# Side-chain requirements for a nanobody against an *Amycolatopsis* azoreductase

A surface rich in small apolar residues poses a chemical problem for a binder, because it offers few side chains for hydrogen bonding and little to hold on to. The site studied here, on the NAD(P)H azoreductase of *Amycolatopsis* sp. CA-230715, was largely helical and mixed alanines and larger aliphatic residues with aromatic and charged groups. All structures were modeled, so every effect on binding should be read as a prediction rather than a measurement.

Target sequence, possibly a single domain of the enzyme: MRPGAFAYNTIRLWGETIRRESVVRSPYGDARIAPMHEADIAAVAVTALLDDGHAGAKYVLTGPESLSQREQVEIIGKATGRTIRFEELTEEQAERDGVPTMPLDYLRSAVGAPAEILPTIAEVTGRPARTFAEWAEDHAGDFR

Starting nanobody (VHH) sequence: EVQLVESGGGLVQAGGSLRLSCVASGIDFGDGLNAWYRQPPGNERDWVATIIFEFTYYADSVKGRFTVSRDNAKNTLYLQMNSLEPEDTATYYCWDFSENIWGQGTLVTVSS

Folding the sequences together gives this model.
Amino acid sequence: MRPGAFAYNTIRLWGETIRRESVVRSPYGDARIAPMHEADIAAVAVTALLDDGHAGAKYVLTGPESLSQREQVEIIGKATGRTIRFEELTEEQAERDGVPTMPLDYLRSAVGAPAEILPTIAEVTGRPARTFAEWAEDHAGDFR
Amino acid sequence: EVQLVESGGGLVQAGGSLRLSCVASGIDFGDGLNAWYRQPPGNERDWVATIIFEFTYYADSVKGRFTVSRDNAKNTLYLQMNSLEPEDTATYYCWDFSENIWGQGTLVTVSS
Repeated sequence: MRPGAFAYNTIRLWGETIRRESVVRSPYGDARIAPMHEADIAAVAVTALLDDGHAGAKYVLTGPESLSQREQVEIIGKATGRTIRFEELTEEQAERDGVPTMPLDYLRSAVGAPAEILPTIAEVTGRPARTFAEWAEDHAGDFR
Repeated sequence: EVQLVESGGGLVQAGGSLRLSCVASGIDFGDGLNAWYRQPPGNERDWVATIIFEFTYYADSVKGRFTVSRDNAKNTLYLQMNSLEPEDTATYYCWDFSENIWGQGTLVTVSS
């Protein structure tokens, strides 16, 4: 699995500063990823393993939306009823201040183009992949 | 190389409990997706329980009786099985999604 693809990582990266200060501080606010709901990943695992014809295959999964880090913060704000500021940092500021981030090389490479969207979750499970807004509603309490 | 090793199986009376362990080497479980499956004698492999991050999911047949957990300091996945029934008799397998690998299995036999 690729780093930063899980929507749940936003709690680990941003949860404390959102709860304490209603702010996210990160480099590369315009870096785009396709966050996945953990329930969809669990459903793929259950479904794929019942089909022994694909034993040994490694799945490449994405969420259903290409979202910047800024857009993810806005969606979390909407789910929690909070206005959350995004404060753009340089890499140097993030490193100096010990700010948790996704890998900097990954974020840097994710600026300037949409994140890849694959239909795999829907094809394997037979159901549309859950959106980040749906994930944020499910997890709103983790940011309060 | 990457390897998963299950242990803790055995013979137990109906109503009893067992705890299965799965130790990983060559990879770290971390917050990844791991699962337990079981294969009853002469039947297909069935899903039992999944853990990803701190979230757990269970097959209806085991919900409330089985608990999956993970101890990342020991790189070990656990399955606590309580209130065992004869239909829980199976070889239990540990699975890692990221490498799509299985352990060798550990046999659980539940007698009446």

Residues were numbered sequentially along each chain, without an antibody numbering scheme. All changes were made in the binder, and each mutant was built from and compared with the current lead, the best design up to that point.

## 1. Thr50→Ile and Phe97→Leu

The first mutant combined Thr50→Ile in CDR2 with Phe97→Leu in CDR3. The starting design had no reliable binding mode, so neither old residue had assignable contacts. Predicted affinity increased greatly, and this mutant became the current lead. Ile50 lay against target Ala42 and Ala45, and Leu97 against target Met1. Aliphatic side chains plausibly suited these apolar partners, although their contributions could not be separated.

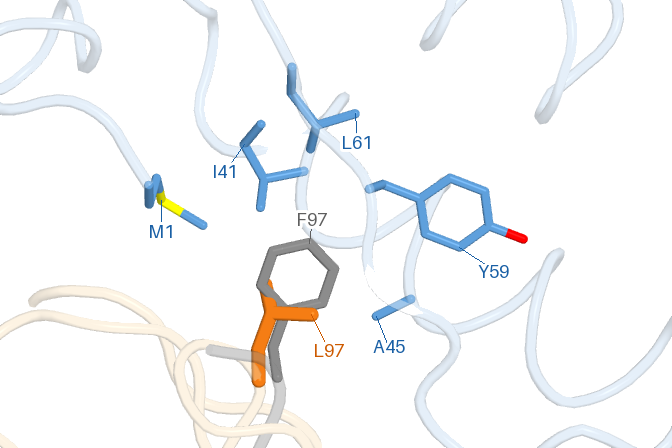
Phe97→Leu near target Met1, Ile41 and Ala45, with the old side chain gray, the new one orange and target residues blue. The close-ups each come from a single predicted structure, whose polar contacts are dashed; the text goes by what most predictions agree on, which may be fewer bonds.

## 2. Phe53→Arg and Trp95→Pro

Phe53 in CDR2, which contacted target Phe6, Tyr8 and Arg12, became arginine, while Trp95 in CDR3, which covered target Ala45, became proline. The pair severely hindered predicted binding and was discarded. No dependable pose remained. Arginine may have been repelled by target Arg12, and proline may have both removed packing surface and distorted the base of CDR3.

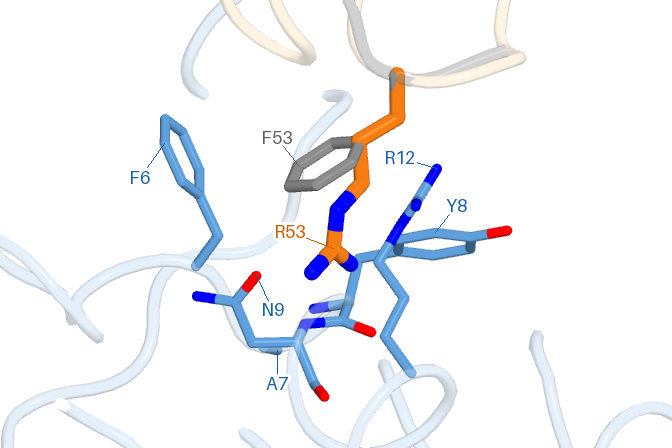
Phe53→Arg, laid onto the earlier pose, with target Phe6, Tyr8 and Arg12.

## 3. Glu54→Gly

Glu54 in CDR2 rested against target Tyr8 and hydrogen-bonded to it. The prediction for Glu54→Gly was essentially no difference, and the current lead was kept. Glycine made no persistent contact, and the binder adopted a different pose. The hydrogen bond therefore seemed dispensable, though the altered pose complicated that reading.

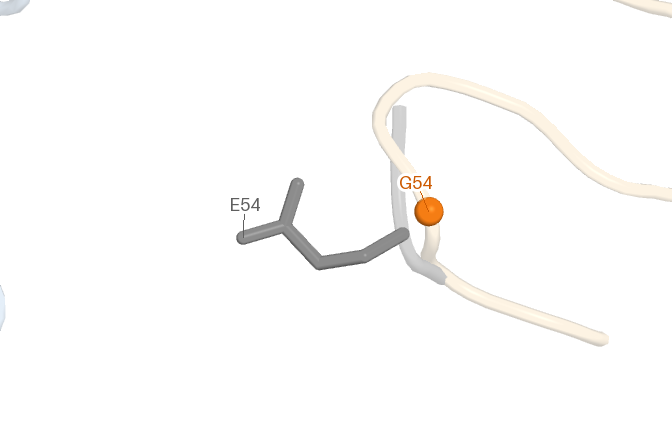
Glu54→Gly, with the old binder laid onto the new pose and no target residue close enough to draw.

## 4. Asn34→Leu

Asn34 in CDR1 had no lasting contact with the target. On its replacement by leucine, predicted affinity increased, and the change was carried forward. Leu34 did not engage the target either, but its surroundings shifted. Binder Arg45 gained a hydrogen bond to the backbone of target Leu49, Trp47 met that same leucine, and Ile50 reached target Val46. Binder Leu97 and Asn100 lost target Met1 and Lys58, respectively. The benefit was presumably indirect, perhaps arising from better packing within the nanobody.

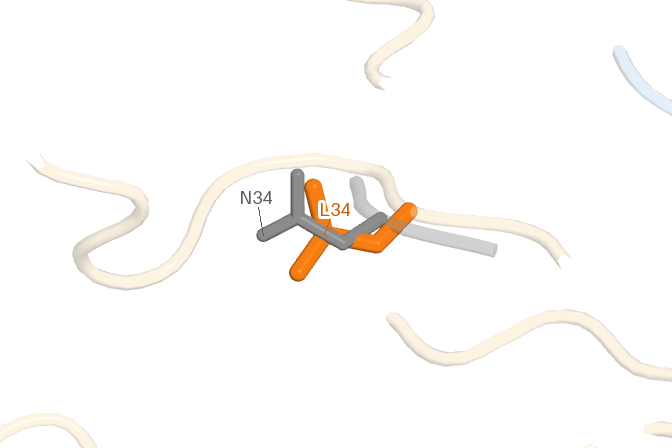
Asn34→Leu, with no target residue close enough to draw.

## 5. Asp31→Val and Glu54→Asp

Asp31 in CDR1, which formed a salt bridge with target Arg12, became valine, and Glu54, hydrogen-bonded to target Tyr8, was shortened to aspartate. Together they hindered predicted binding and were not retained. Val31 found no stable partner, and Asp54 only grazed Tyr8. Since glycine had been tolerated at position 54, the lost salt bridge was the likelier cause.

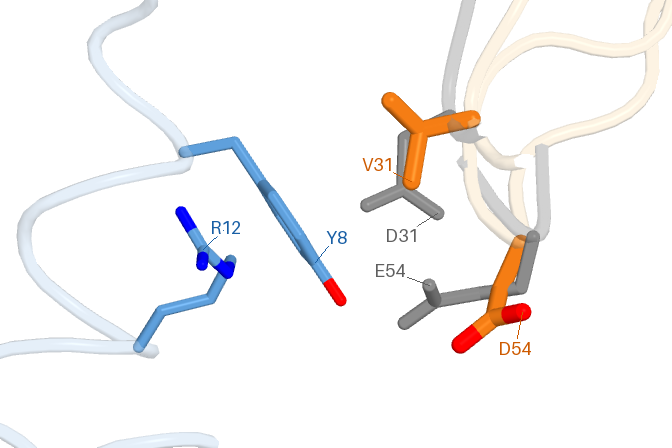
Asp31→Val and Glu54→Asp with target Tyr8 and Arg12.

## 6. Ile52→His and Phe55→Arg

In CDR2, Ile52→His replaced a residue lying against target Phe6 and Ile41, and Phe55→Arg replaced one touching target Tyr8, Glu38 and His139. The modeled result was far worse, and the current lead stood. The binder could no longer be placed reliably. Burying polar groups against apolar surface was probably costly, and any attraction between arginine and target Glu38 evidently did not compensate.

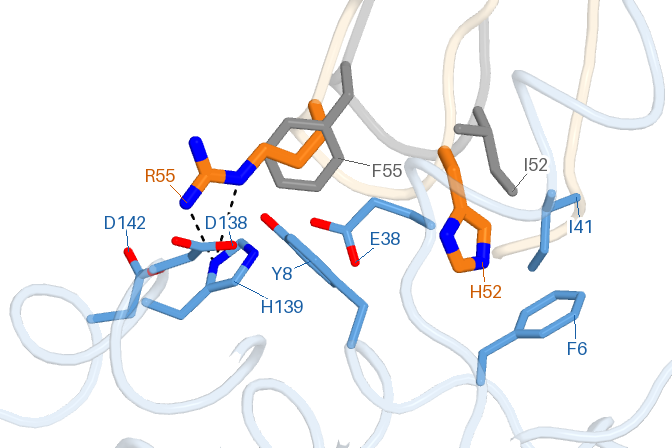
Ile52→His and Phe55→Arg with target Phe6, Tyr8, Glu38, Ile41 and His139.

## 7. Leu33→Phe and Asn100→Phe

Phenylalanine replaced both Leu33 in CDR1, which touched target Met1 and Ala45, and Asn100 in CDR3, which touched target Ala57. Predicted affinity decreased, and neither change was kept. Phe33 contacted target Met1, Phe6 and Ile41, while Phe100 spread over target Ala55, Gly56 and Ala57. Binder Ile50 lost target Ala45, and Ile52 exchanged target Phe6 for Ala42. The added bulk may have disturbed existing packing.

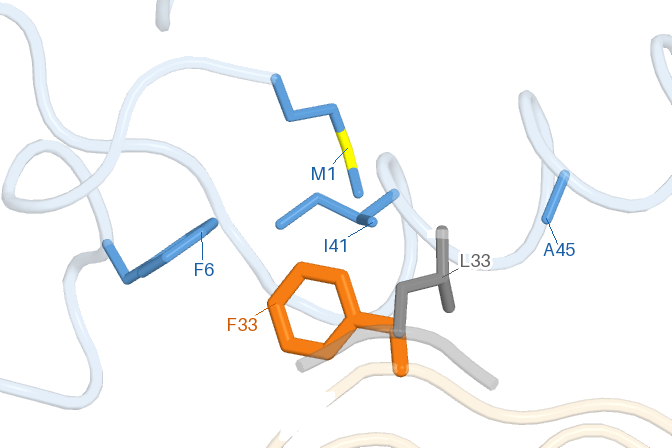
Leu33→Phe with target Met1, Phe6, Ile41 and Ala45.

## 8. Phe55→Val and Ser98→Glu

Phe55, in contact with target Tyr8, Glu38 and His139, became valine, and Ser98 in CDR3, which skimmed target Met1, became glutamate. These changes helped predicted binding, and both entered the current lead. Val55 kept Tyr8 and Glu38 but not His139, and Glu98 had no steady partner. Binder Trp47 lost target Leu49, and Ile50 lost target Ala45 and Val46. The contacts thus did not explain the gain, which could have come from either change.

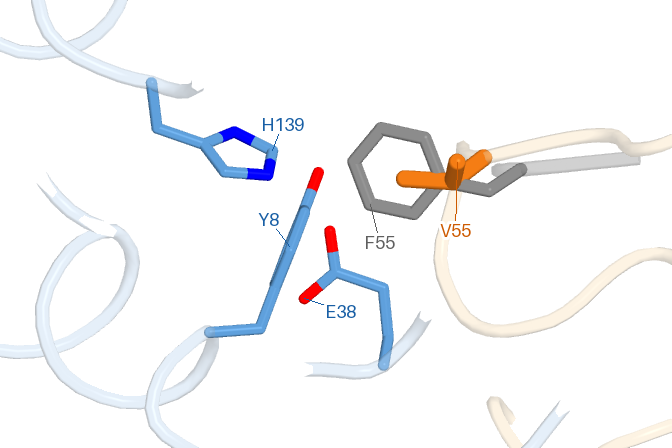
Phe55→Val with target Tyr8, Glu38 and His139.

## 9. Asp31→Tyr and Phe53→Gln

Asp31→Tyr altered the partner of target Arg12, and Phe53→Gln altered the residue set against target Phe6 and Tyr8. The mutant was predicted to be worse and was set aside. Tyr31 leaned on Arg12 without a salt bridge, while Gln53 kept Tyr8, lost Phe6 and hydrogen-bonded to target Asn9. These interactions, with added packing by binder Ile52 and Tyr57, apparently did not make up for the lost charge pair and aromatic contact.

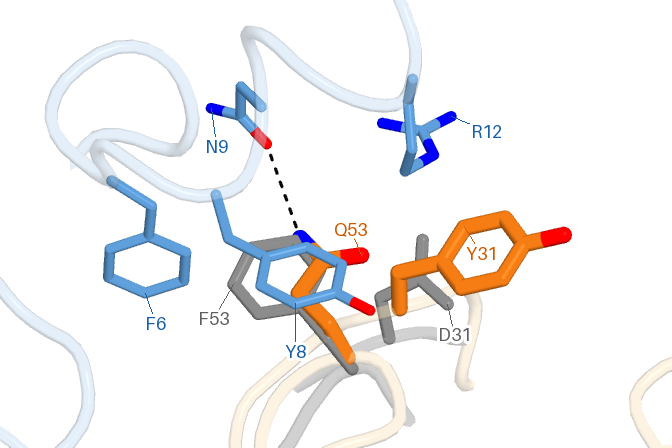
Asp31→Tyr and Phe53→Gln with target Phe6, Tyr8, Asn9 and Arg12.

## 10. Leu33→Ala and Glu54→Leu

Leu33, now seated against target Ile41 and Ala45, became alanine, and Glu54, only lightly touching target Tyr8 and Arg12, became leucine. Predicted affinity fell sharply, and the current lead was unchanged. Ala33 scarcely reached Ile41 and Leu54 scarcely reached Tyr8, although binder Glu99 gained a salt bridge with target Lys58. Lost apolar packing at position 33 was a plausible cause, but an effect of Leu54 could not be excluded.

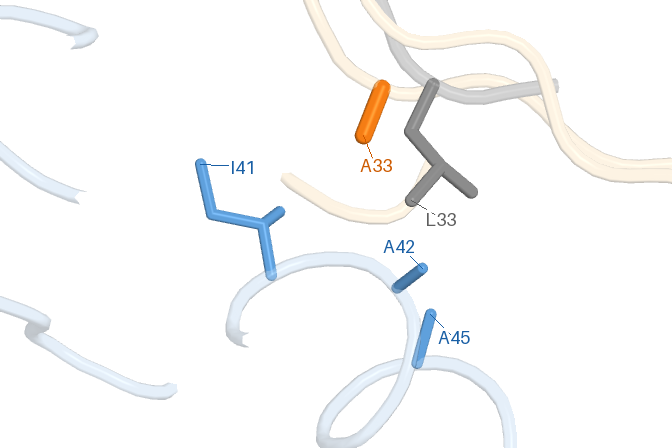
Leu33→Ala with target Ile41, Ala42 and Ala45.

## 11. Asp31→Gly and Val55→Leu

Asp31, paired with target Arg12, became glycine, and Val55, against target Tyr8 and Glu38, became leucine. This combination strongly hindered modeled binding and was dropped. Gly31 merely brushed target Phe6, whereas Leu55 kept valine's partners. Binder Tyr57 lost its packing on target Ala39, despite new contacts from Ile52, Phe53 and Glu54. The missing salt bridge probably mattered, perhaps compounded by a looser CDR1 or a poorer fit of leucine.

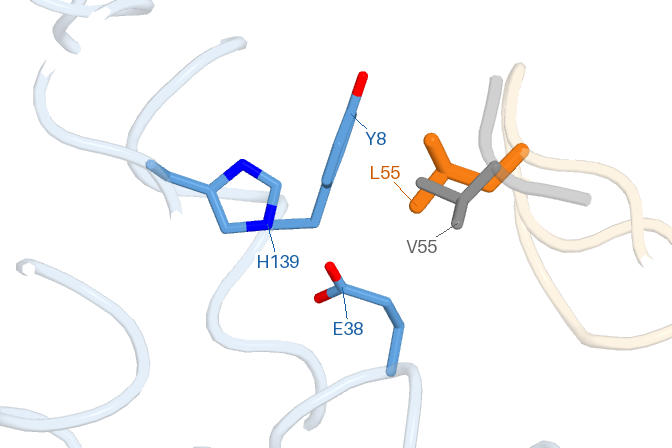
Val55→Leu with target Tyr8, Glu38 and His139.

## 12. Phe53→Val and Asn100→Gly

Phe53→Val replaced the ring lying against target Phe6 and Tyr8, and Asn100→Gly replaced a residue in marginal contact with target Ala57. The prediction was far worse, so neither was adopted. Val53 still touched both aromatics and also target Arg12, while Gly100 grazed target Ala55 and Gly56. Binder Glu54, Tyr57 and Trp102 gained contacts. The contacts alone did not account for the decline; valine may have covered the rings less well, or glycine may have loosened CDR3.

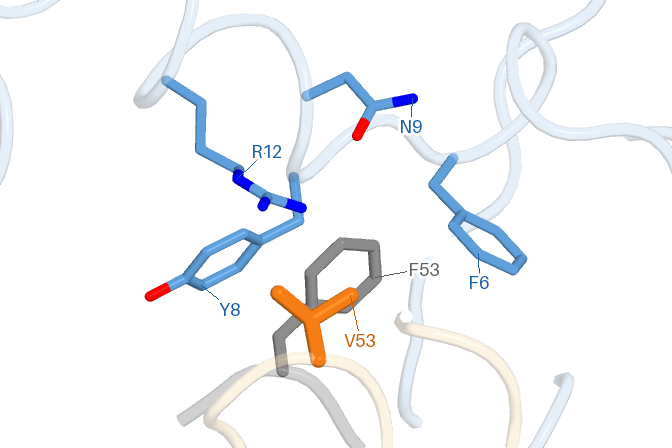
Phe53→Val with target Phe6, Tyr8, Asn9 and Arg12.

## 13. Tyr57→Leu

Tyr57 in CDR2 lay over target Ala39 and Ala42 and hydrogen-bonded to the Ala39 backbone. With leucine in its place, predicted affinity decreased greatly, and tyrosine was retained. Leu57 made only glancing contact with Ala42. Alanines leave a helix backbone relatively accessible, and tyrosine probably exploited this with both its flat ring and its hydroxyl, neither of which leucine could supply.

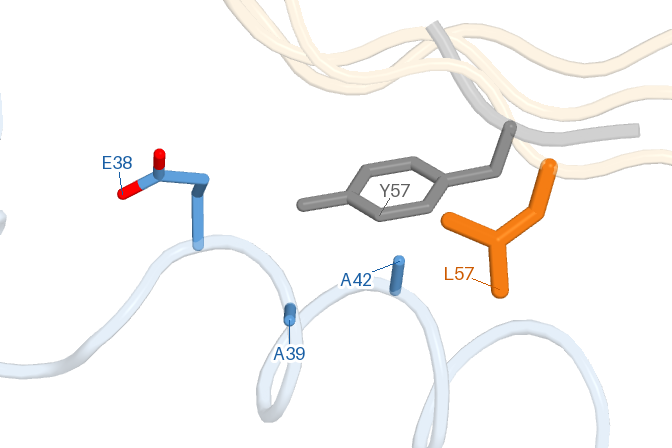
Tyr57→Leu with target Glu38, Ala39 and Ala42.

## 14. Leu33→Phe and Ile52→Thr

Leu33, against target Ile41 and Ala45, became phenylalanine, and Ile52, among target Phe6, Glu38 and Ile41, became threonine. The pair greatly hindered predicted binding and was rejected. Phe33 kept leucine's partners and added target Ala42, but Thr52 lost Ile41 and hardly touched Phe6 or Glu38. The smaller, more polar threonine likely left this space underfilled, although Phe33 had also appeared in an earlier unfavorable mutant.

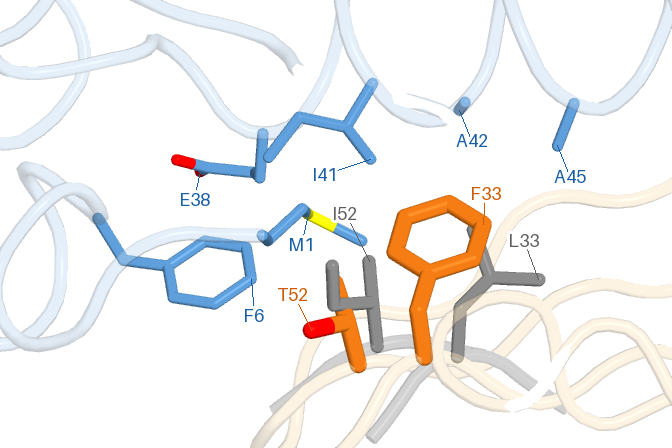
Leu33→Phe and Ile52→Thr with target Phe6, Glu38, Ile41, Ala42 and Ala45.

## 15. Leu33→Pro

Leu33, the neighbor of target Ile41 and Ala45, was changed to proline alone. The model indicated no appreciable difference, and leucine stayed. Pro33 contacted target Phe6 and Ile41. Binder Tyr37 gained a hydrogen bond to the target Ala45 backbone, and Ile52 and Phe53 gained packing, while binder Arg45 lost its bond to target Leu49. These exchanges may have balanced, suggesting that another compact apolar residue could serve here.

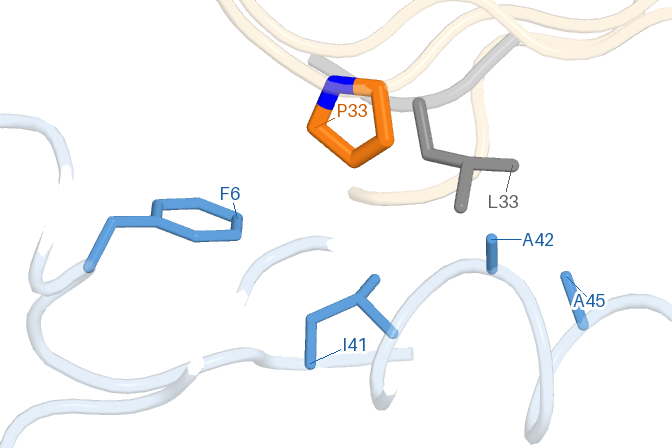
Leu33→Pro with target Phe6, Ile41, Ala42 and Ala45.

## 16. Asp31→Val and Glu54→Met

Asp31, the salt-bridge partner of target Arg12, became valine, and Glu54, at the fringe of target Tyr8 and Arg12, became methionine. Predicted affinity decreased, and the current lead was kept. Val31 only skimmed target Phe6, while Met54 settled against Tyr8. Binder Leu33 traded target Ala45 for Met1, and Ile52 and Phe53 added contacts. As in mutant 5, the lost charge pair was the likeliest explanation.

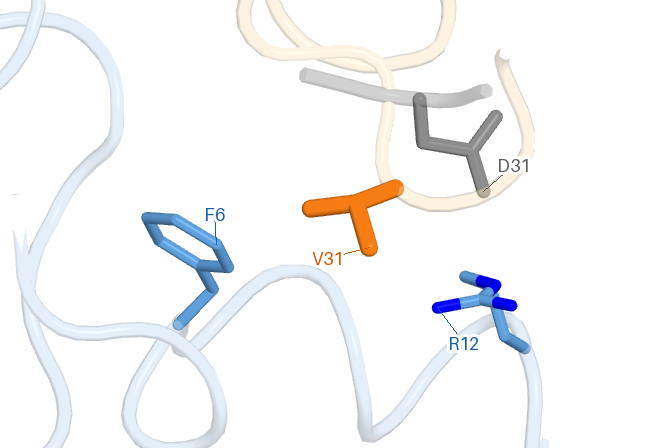
Asp31→Val with target Phe6 and Arg12.

## 17. Ile52→Val and Tyr57→Phe

Ile52→Val trimmed the residue touching target Phe6, Glu38 and Ile41, and Tyr57→Phe removed the hydroxyl from the residue bonded to the target Ala39 backbone. These changes severely hindered predicted binding and were not kept. Val52 retained only Phe6. Phe57 lay against target Glu38, Ala39 and Ala42 without the hydrogen bond, and binder Arg45 lost its bond to target Leu49. Either small deletion, or both, could have been responsible.

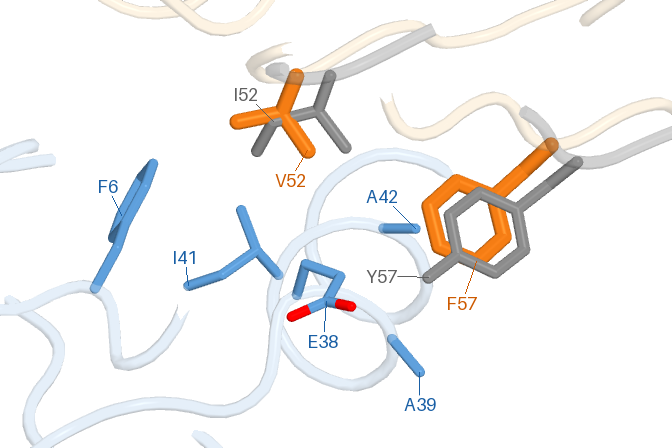
Ile52→Val and Tyr57→Phe with target Phe6, Glu38, Ala39, Ile41 and Ala42.

## What the target asks of a binder

The best design overall was mutant 8, carrying Asn34→Leu, Thr50→Ile, Phe55→Val, Phe97→Leu and Ser98→Glu. It had a confidently modeled interface and was predicted to bind far better than the starting design.

Final sequence: EVQLVESGGGLVQAGGSLRLSCVASGIDFGDGLLAWYRQPPGNERDWVAIIIFEVTYYADSVKGRFTVSRDNAKNTLYLQMNSLEPEDTATYYCWDLEENIWGQGTLVTVSS

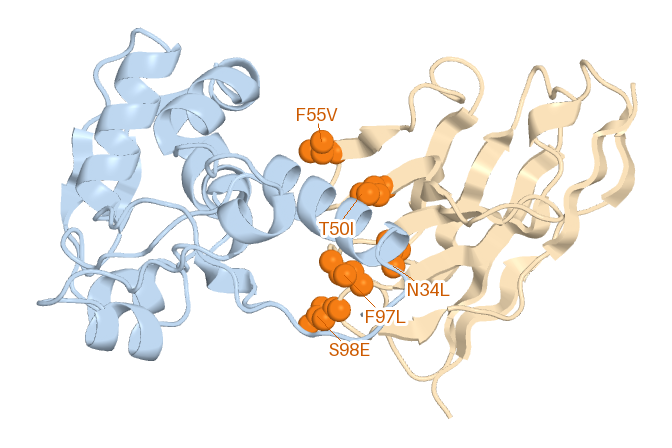
The final complex, with the target pale blue, the binder pale orange and side chains that differ from the start as orange spheres.

The predictions favored an apolar core centered on CDR2: Ile50 on target Ala42, Ile52 among target Phe6, Glu38 and Ile41, aromatic Phe53 against target Phe6 and Tyr8, and compact Val55 beside target Tyr8 and Glu38. Leucine or proline served at position 33 near target Ile41, with leucine preferred to asparagine at the noncontacting position 34. Binder Tyr37, Trp47, Trp95 and Leu97 extended the packing across target Ala45, Val46, Leu49 and Met1.

The favored polar anchors were Tyr57, bonded to the target Ala39 backbone, and an acidic residue at position 31 facing target Arg12. The bond from binder Arg45 to target Leu49 seemed more exchangeable, as did the side chain at position 54.

The models argued against replacing Tyr57, neutralizing Asp31, shrinking Ile52 or Phe53, or putting polar groups in the core. Only the first of these rested on a single change; the others were inferred from paired changes. Added contacts alone were a poor guide, since several mutants gained them while losing predicted affinity.